# Notebook: a three-helix minibinder on the recombinase XerC

## The surface under the binder

The target was XerC, a bacterial tyrosine recombinase that helps separate joined copies of the chromosome. The binder was a small helical protein. Every structure and every change in binding described here came out of a computational model; none was observed in an experiment.

Target sequence: MKETIDNYLKYLTYERGSSVHTLKAYTEDFDVFLRFCGEAGIQSFAEIDYRVLMNYLTELSERRLKASSLERKIASLKSLYKYLLREGIVKKNPADLLSSPKKEKRLPAVLEKNEALDLLESIPEDNPLSLRDKTMLTLLYASGLRVSELTGLDIHDIDYRQGVVRVIGKGSKERIVPTGETARKLLAGYLAVREEFCPPDGDRALFLTRRGKRISDRMIRYILEGYIAKLAVNKNVHPHTLRHTFATHLLENGANIRVIQEMLGHSSLSTTQIYTHLSPEKLKESYDKFHPHA

Starting binder sequence: MKEYLEILEDELKKGDKEEAIILLFMLKDFVIDLIELIEENPDIKPEEIEEYIKESFEDILEAFEEQKEYLKSQQ

The binder covered a mostly helical surface. At its center was the target's stretch from Arg218 to Val233, where Tyr222, Ile228 and Ala229 offered nonpolar contact and several arginines offered charge. To one side lay the target's Leu129, Arg132 and the loop around Arg210.

Binder helices 2 and 3 did most of the work. Helix 2 set Ile21, Ile22, Phe25, Met26 and Phe30 against the target's central helix. Helix 3 carried a row of acids, Glu55, Asp59, Glu66 and Glu69, that paired with target arginines. Each mutant below was compared with the working design, the best binder so far.

## Phe25, Phe30 and the charged edge

The first mutant carried two edits, Phe25Trp on helix 2 and Glu69Pro on helix 3. It scored below the working design, which stayed unchanged. Phe25 had packed on the target's Glu225, Ile228 and Ala229, while Glu69 had formed a salt bridge with target Arg210. The mutant's own contacts could not be modelled reliably. Proline tends to disrupt helices and cannot carry glutamate's charge, which may have contributed, but the two edits were never separated.

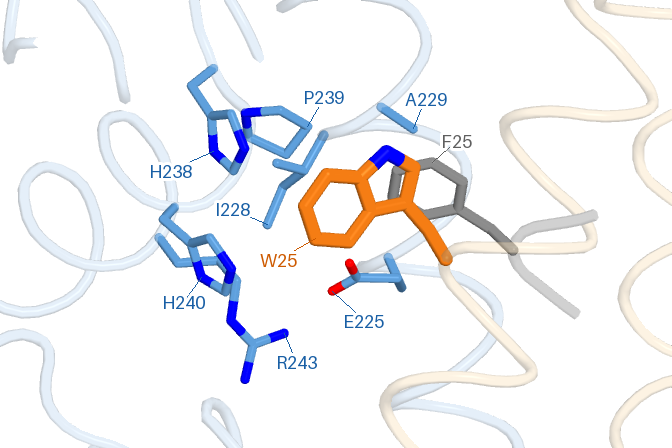
Close-up of Phe25Trp, with the old side chain gray, the new one orange, and target residues including Glu225, Ile228 and Ala229 blue. Here and below, any dashes link polar atoms that lie close in one sampled model; some don't hold up in repeat predictions, and the text doesn't count them.

The next mutant combined Phe30Glu on helix 2 with Glu66Arg on helix 3. It was a poorer predicted binder, and neither edit was kept. Phe30 had rested against target Tyr222. Glu66 had paired with target Arg132, touched Leu129 and hydrogen-bonded to the backbone of Arg210. No trustworthy picture of the new contacts emerged. A likely problem was arginine's positive charge in a place already lined with target arginines.

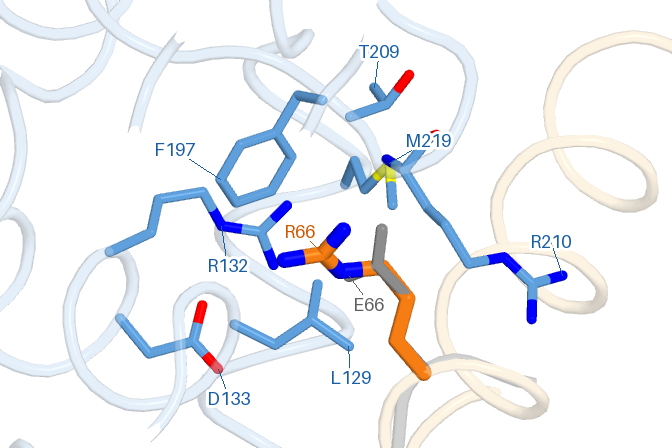
Close-up of Glu66Arg laid onto the earlier design's pose, with the target's Leu129, Arg132 and Arg210 among the residues drawn.

Ile21Lys and Asp29Glu, both on helix 2, were then tried together. The pair was computed to be unfavorable, so the starting binder remained the working design. Ile21 had packed on target Ala229 and Val233. Asp29 had bridged to target Arg221, though with the like charge of Glu225 nearby. The new arrangement was unresolved. Lysine's charge probably suited the nonpolar patch under position 21 badly; the effect of the longer acid at 29 could not be isolated.

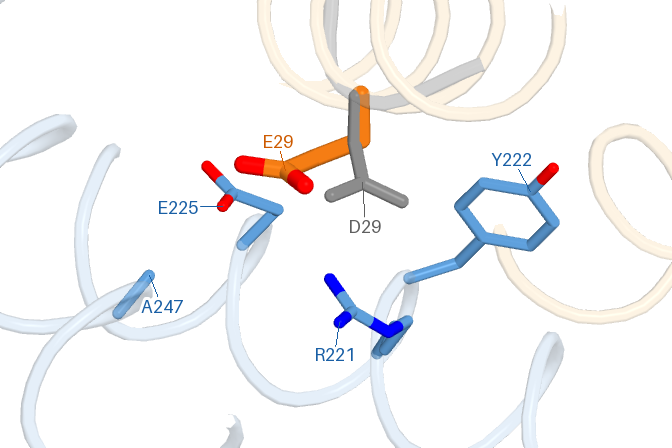
Close-up of Asp29Glu laid onto the earlier design's pose, beside the target's Arg221, Tyr222 and Glu225.

## Position 63 and the Met219 patch

A single edit followed on helix 3: Ala63Val. This mutant was a better predicted binder and became the working design. Ala63 had touched only target Met219; Val63 reached Met219, Tyr222 and Ile223. The binder also shifted, gaining a salt bridge from Glu18 to target Lys230 while Asp59 lost its hydrogen bond to Ser216. The simplest inference is that valine's extra nonpolar bulk filled this patch better.

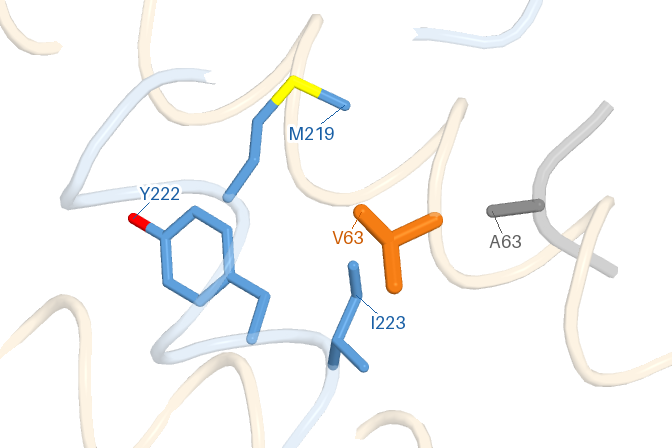
Close-up of Ala63Val, with the target's Met219, Tyr222 and Ile223.

## Lys230 and Tyr222

With Val63 in place, the next mutant paired Glu18Arg on helix 2 with Ile60Val on helix 3. It scored far below the working design and was dropped. Glu18 had held its new salt bridge with target Lys230, and Ile60 had packed on target Tyr222. The mutant's contacts could not be placed with confidence. Arginine at 18 would have set positive charge against positive charge, a plausible cost, although the smaller side chain at 60 may also have mattered.

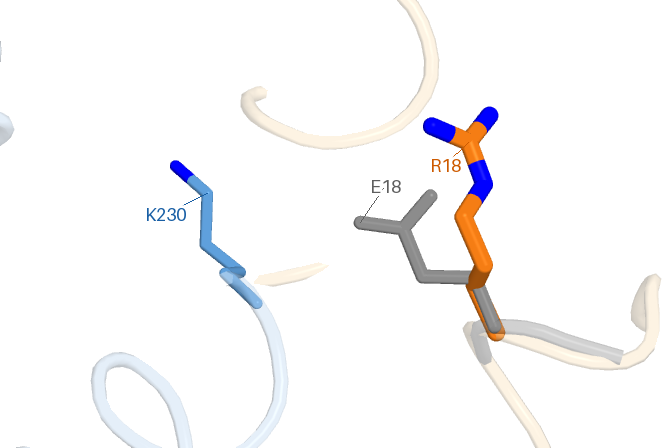
Close-up of Glu18Arg, with the target's Lys230.

Met26Phe on helix 2 and Ser56Glu on helix 3 came next, as a pair. The mutant was computed to be strongly unfavorable, and the working design stood. Met26 had packed on target Tyr222, and Ser56 had only grazed Arg218 and Tyr222. A negative charge near Arg218 might have been expected to help, yet the combination did not. With the new pose uncertain, the contacts do not explain why.

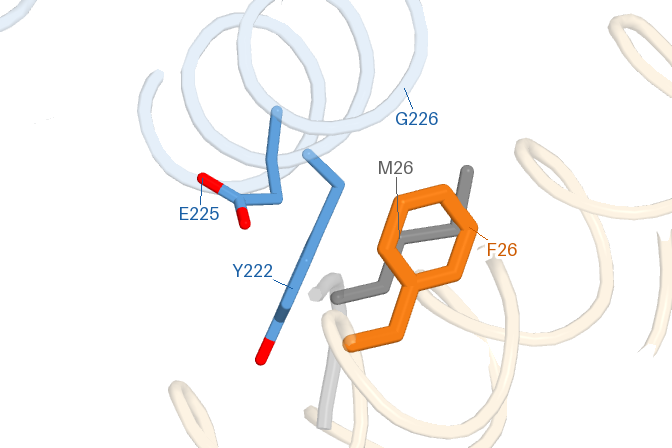
Close-up of Met26Phe, with the target's Tyr222, Glu225 and Gly226.

## Helix 3 along the arginines

One mutant put alanine back at position 63, as Val63Ala, together with Glu36Tyr on helix 2. It was a much poorer predicted binder, and Val63 was retained. Glu36 had made no steady contact with the target, whereas Val63 had packed on Met219, Tyr222 and Ile223. The new contacts were not reliably modelled. Losing nonpolar bulk at 63 would fit the earlier gain there, but Tyr36 may have shared the blame.

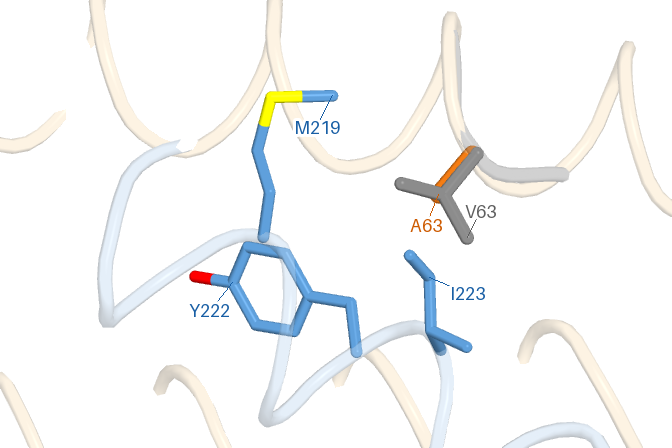
Close-up of Val63Ala laid onto the earlier design's pose, with the target's Met219, Tyr222 and Ile223.

Two helix 3 acids changed in the following mutant, Asp59Gln and Glu66Arg. It scored far below the working design, so both acids stayed. Asp59 had bridged to target Arg218 and Glu66 to target Arg132. How the replacements sat was unclear. Glutamine is neutral and arginine positive, so neither could replace the lost attraction to an arginine.

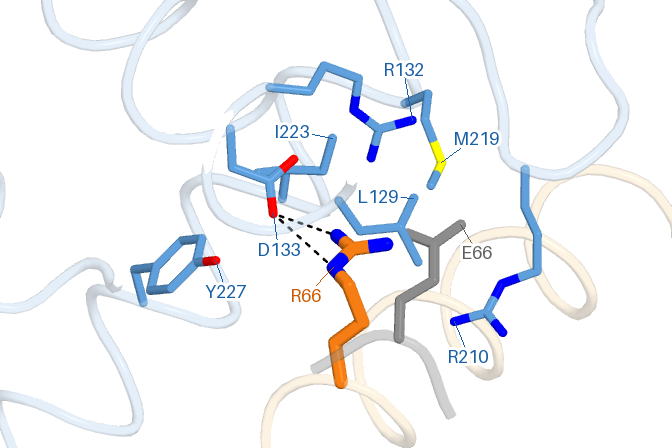
Close-up of Glu66Arg, with target residues including Leu129, Arg132 and Arg210.

Position 66 was then tested with an aromatic ring: Glu66Phe, alongside Ile35Val on helix 2. This too was computed to be far less favorable, and was not carried forward. Phe66 kept contact with target Leu129 and added Ser130, but gave up the salt bridge with Arg132. Binder Glu62 took over that pairing as the pose shifted, while Glu18 lost its bridge to Lys230 and Phe25 its contact with Ile228. Residue 35 had no steady target contact before or after. The ring's inability to pair with Arg132 was probably part of the cost.

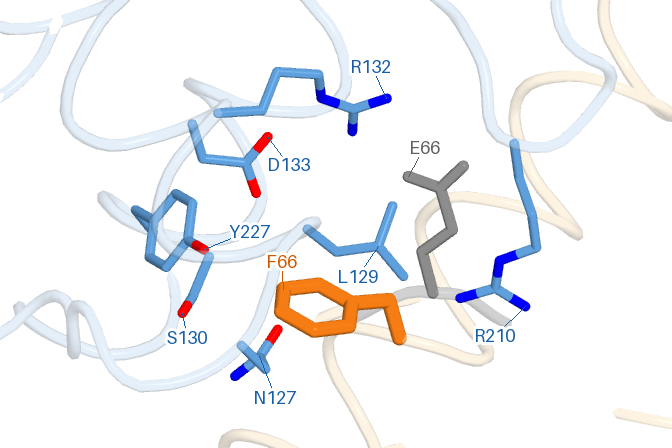
Close-up of Glu66Phe, with the target's Leu129, Ser130 and Arg132 among the residues drawn.

## The start of helix 2 and the Gly226 face

Lys17Phe, a lone edit near the start of helix 2, came next. The mutant was a better predicted binder and became the working design. Lys17 had made no steady target contact; Phe17 packed on target Leu242. In the shifted pose, Phe25 also reached Phe246, though Glu18 lost its salt bridge with Lys230. A nonpolar ring meeting a nonpolar leucine is a reasonable explanation for the gain.

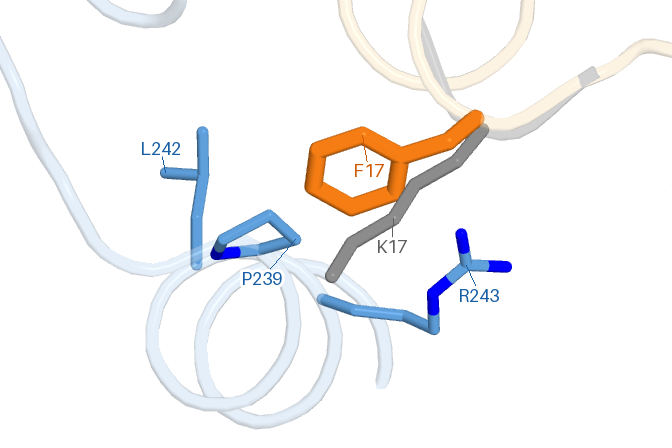
Close-up of Lys17Phe, the old binder laid onto the new pose, with the target's Pro239, Leu242 and Arg243.

The next mutant joined Asp29Gln on helix 2 to Gln67Phe on helix 3. It scored above the working design, and both edits were adopted. Gln29 still packed on target Arg221, Tyr222 and Glu225, without the salt bridge to Arg221 but also without a like charge beside Glu225. Phe67 extended contact from Gly226 to Ile223 and Tyr227, and the Glu18 bridge to Lys230 returned. The broader nonpolar contact at 67 may have helped, but the edits were not tested apart.

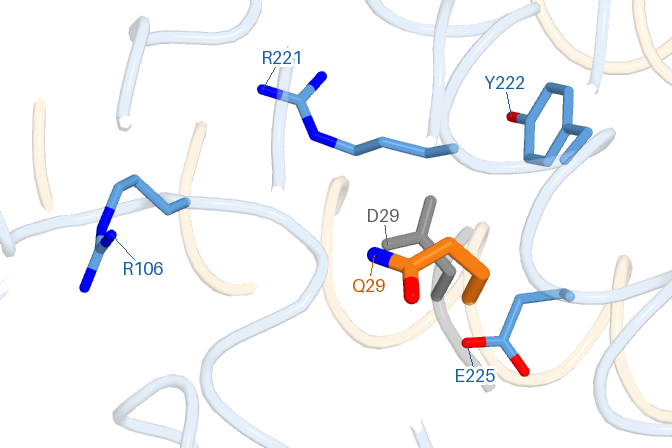
Close-up of Asp29Gln, with the target's Arg221, Tyr222 and Glu225 among the residues drawn.

## Arg218, Tyr222 and the helix 3 face

Ser56Thr on helix 3 was tried alone. It was a poorer predicted binder, so Ser56 remained. On local contacts this was surprising: Thr56 gained a hydrogen bond to target Arg218 and packed on Arg218 and Tyr222. Yet the pose moved, and Asp59 no longer packed on Tyr222. That loss may have offset the gain, though the contacts do not settle the matter.

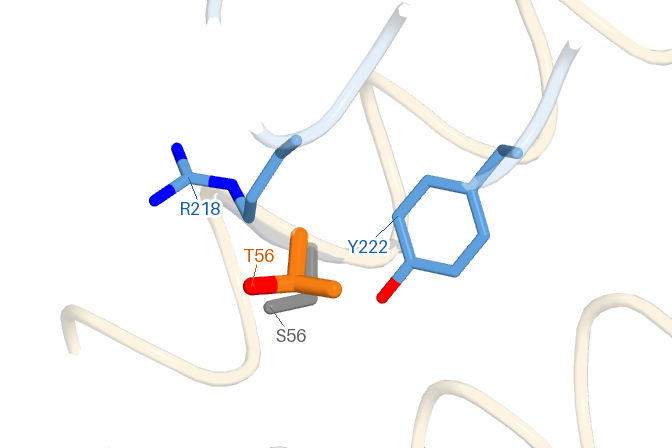
Close-up of Ser56Thr, the old binder laid onto the new pose, with the target's Arg218 and Tyr222.

Position 63 was revisited with Val63Phe, joined by Glu65Lys, both on helix 3. The mutant was computed to be much less favorable, and the working design kept Val63 and Glu65. Val63 had packed on target Met219, Tyr222 and Ile223; Glu65 had brushed Arg210. The new contacts were too uncertain to read. Phenylalanine may simply have been too large for the space valine filled, but Lys65 was not ruled out as a cause.

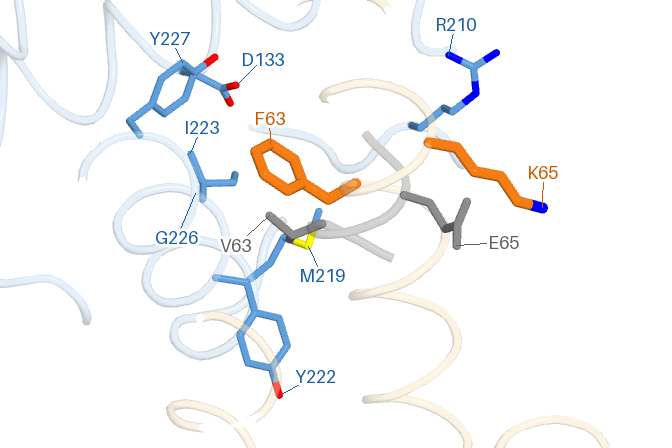
Close-up of Val63Phe and Glu65Lys, with target residues including Arg210, Met219, Tyr222 and Ile223.

Met26Ile on helix 2 and Pro46Glu at the start of helix 3 formed the following mutant. It was a better predicted binder, and both edits joined the working design. Ile26 packed on target Tyr222, just as Met26 had. Glu46 came only lightly near His266 and Ser267, where Pro46 had made no steady contact, and Ile32 lost its packing on Asn253. These small changes do not account for the improvement.

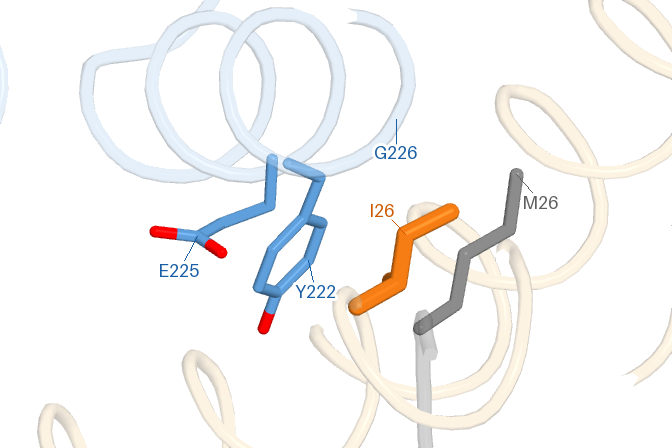
Close-up of Met26Ile, with the target's Tyr222, Glu225 and Gly226.

## The Arg210 loop and Pro124

The last mutant carried Glu62Pro and Tyr70Ser on helix 3. It scored below the working design, and neither was kept. Glu62 had hydrogen-bonded to the backbone of target Arg210 and packed on Met219; Pro62 had no steady contact. Tyr70 had packed on target Pro124 and Lys230, but Ser70 scarcely met Lys230. Contacts from Met1, Leu5 and Ile35 also disappeared. Serine's small, polar side chain probably could not replace the tyrosine ring, though the share due to Pro62 is unknown.

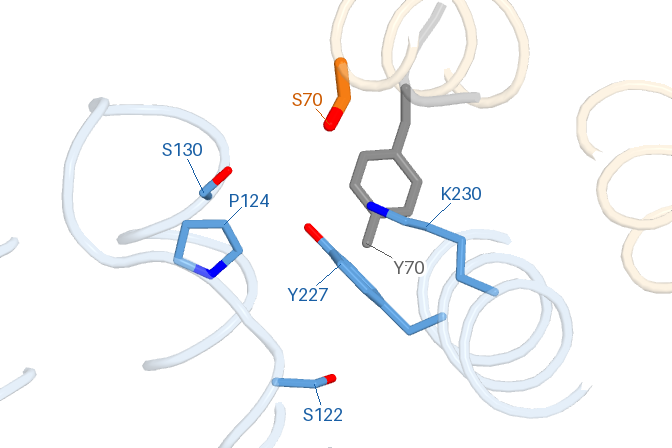
Close-up of Tyr70Ser, with target residues including Pro124, Tyr227 and Lys230.

The best design was therefore the one carrying Ala63Val, Lys17Phe, Asp29Gln, Gln67Phe, Met26Ile and Pro46Glu. It was predicted to bind far better than the starting binder.

Final binder sequence: MKEYLEILEDELKKGDFEEAIILLFILKQFVIDLIELIEENPDIKEEEIEEYIKESFEDILEVFEEFKEYLKSQQ

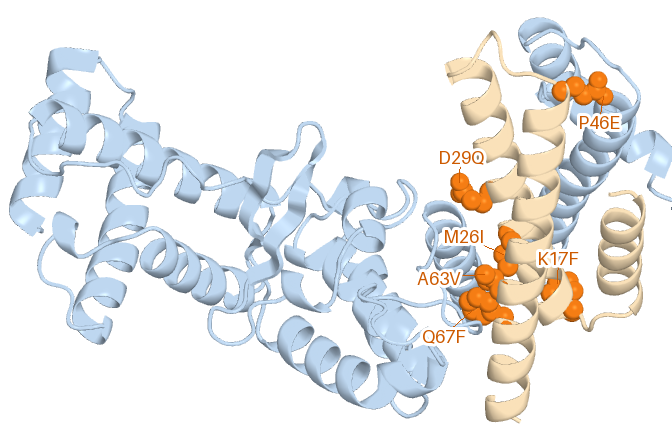
The whole final complex, with the target pale blue, the binder pale orange, and side chains that differ from the start shown as orange spheres.

## What this target wants from a binder

The predictions favored a nonpolar seam flanked by acids. On helix 2, Ile21, Ile22 and Phe25 met the target's Ala229 region, while Ile26 and Phe30 met Tyr222. Phenylalanine at 17 was favored over lysine in a direct test. Lysine at 21 and glutamate at 30 appeared only in losing pairs, so caution there is sensible but not proven.

On helix 3, position 63 favored valine over alanine; phenylalanine there fared badly, but with a companion edit. Phe67 offered broad contact with target Ile223, Gly226 and Tyr227, and Tyr70 covered Pro124 and Lys230.

Acids suited the arginine-rich edge: Glu55 and Asp59 faced target Arg218, Glu66 faced Arg132, and Glu69 faced Arg210. Glu18 similarly faced Lys230. Replacing the acids at 18, 59, 66 or 69 never helped, although each replacement came with another edit. Position 29, close to both Arg221 and Glu225, tolerated neutral glutamine in a favorable pair.

The predictions advise against positive charge facing the target's arginines or Lys230, and against assuming that one added hydrogen bond will improve the whole, as Ser56Thr showed.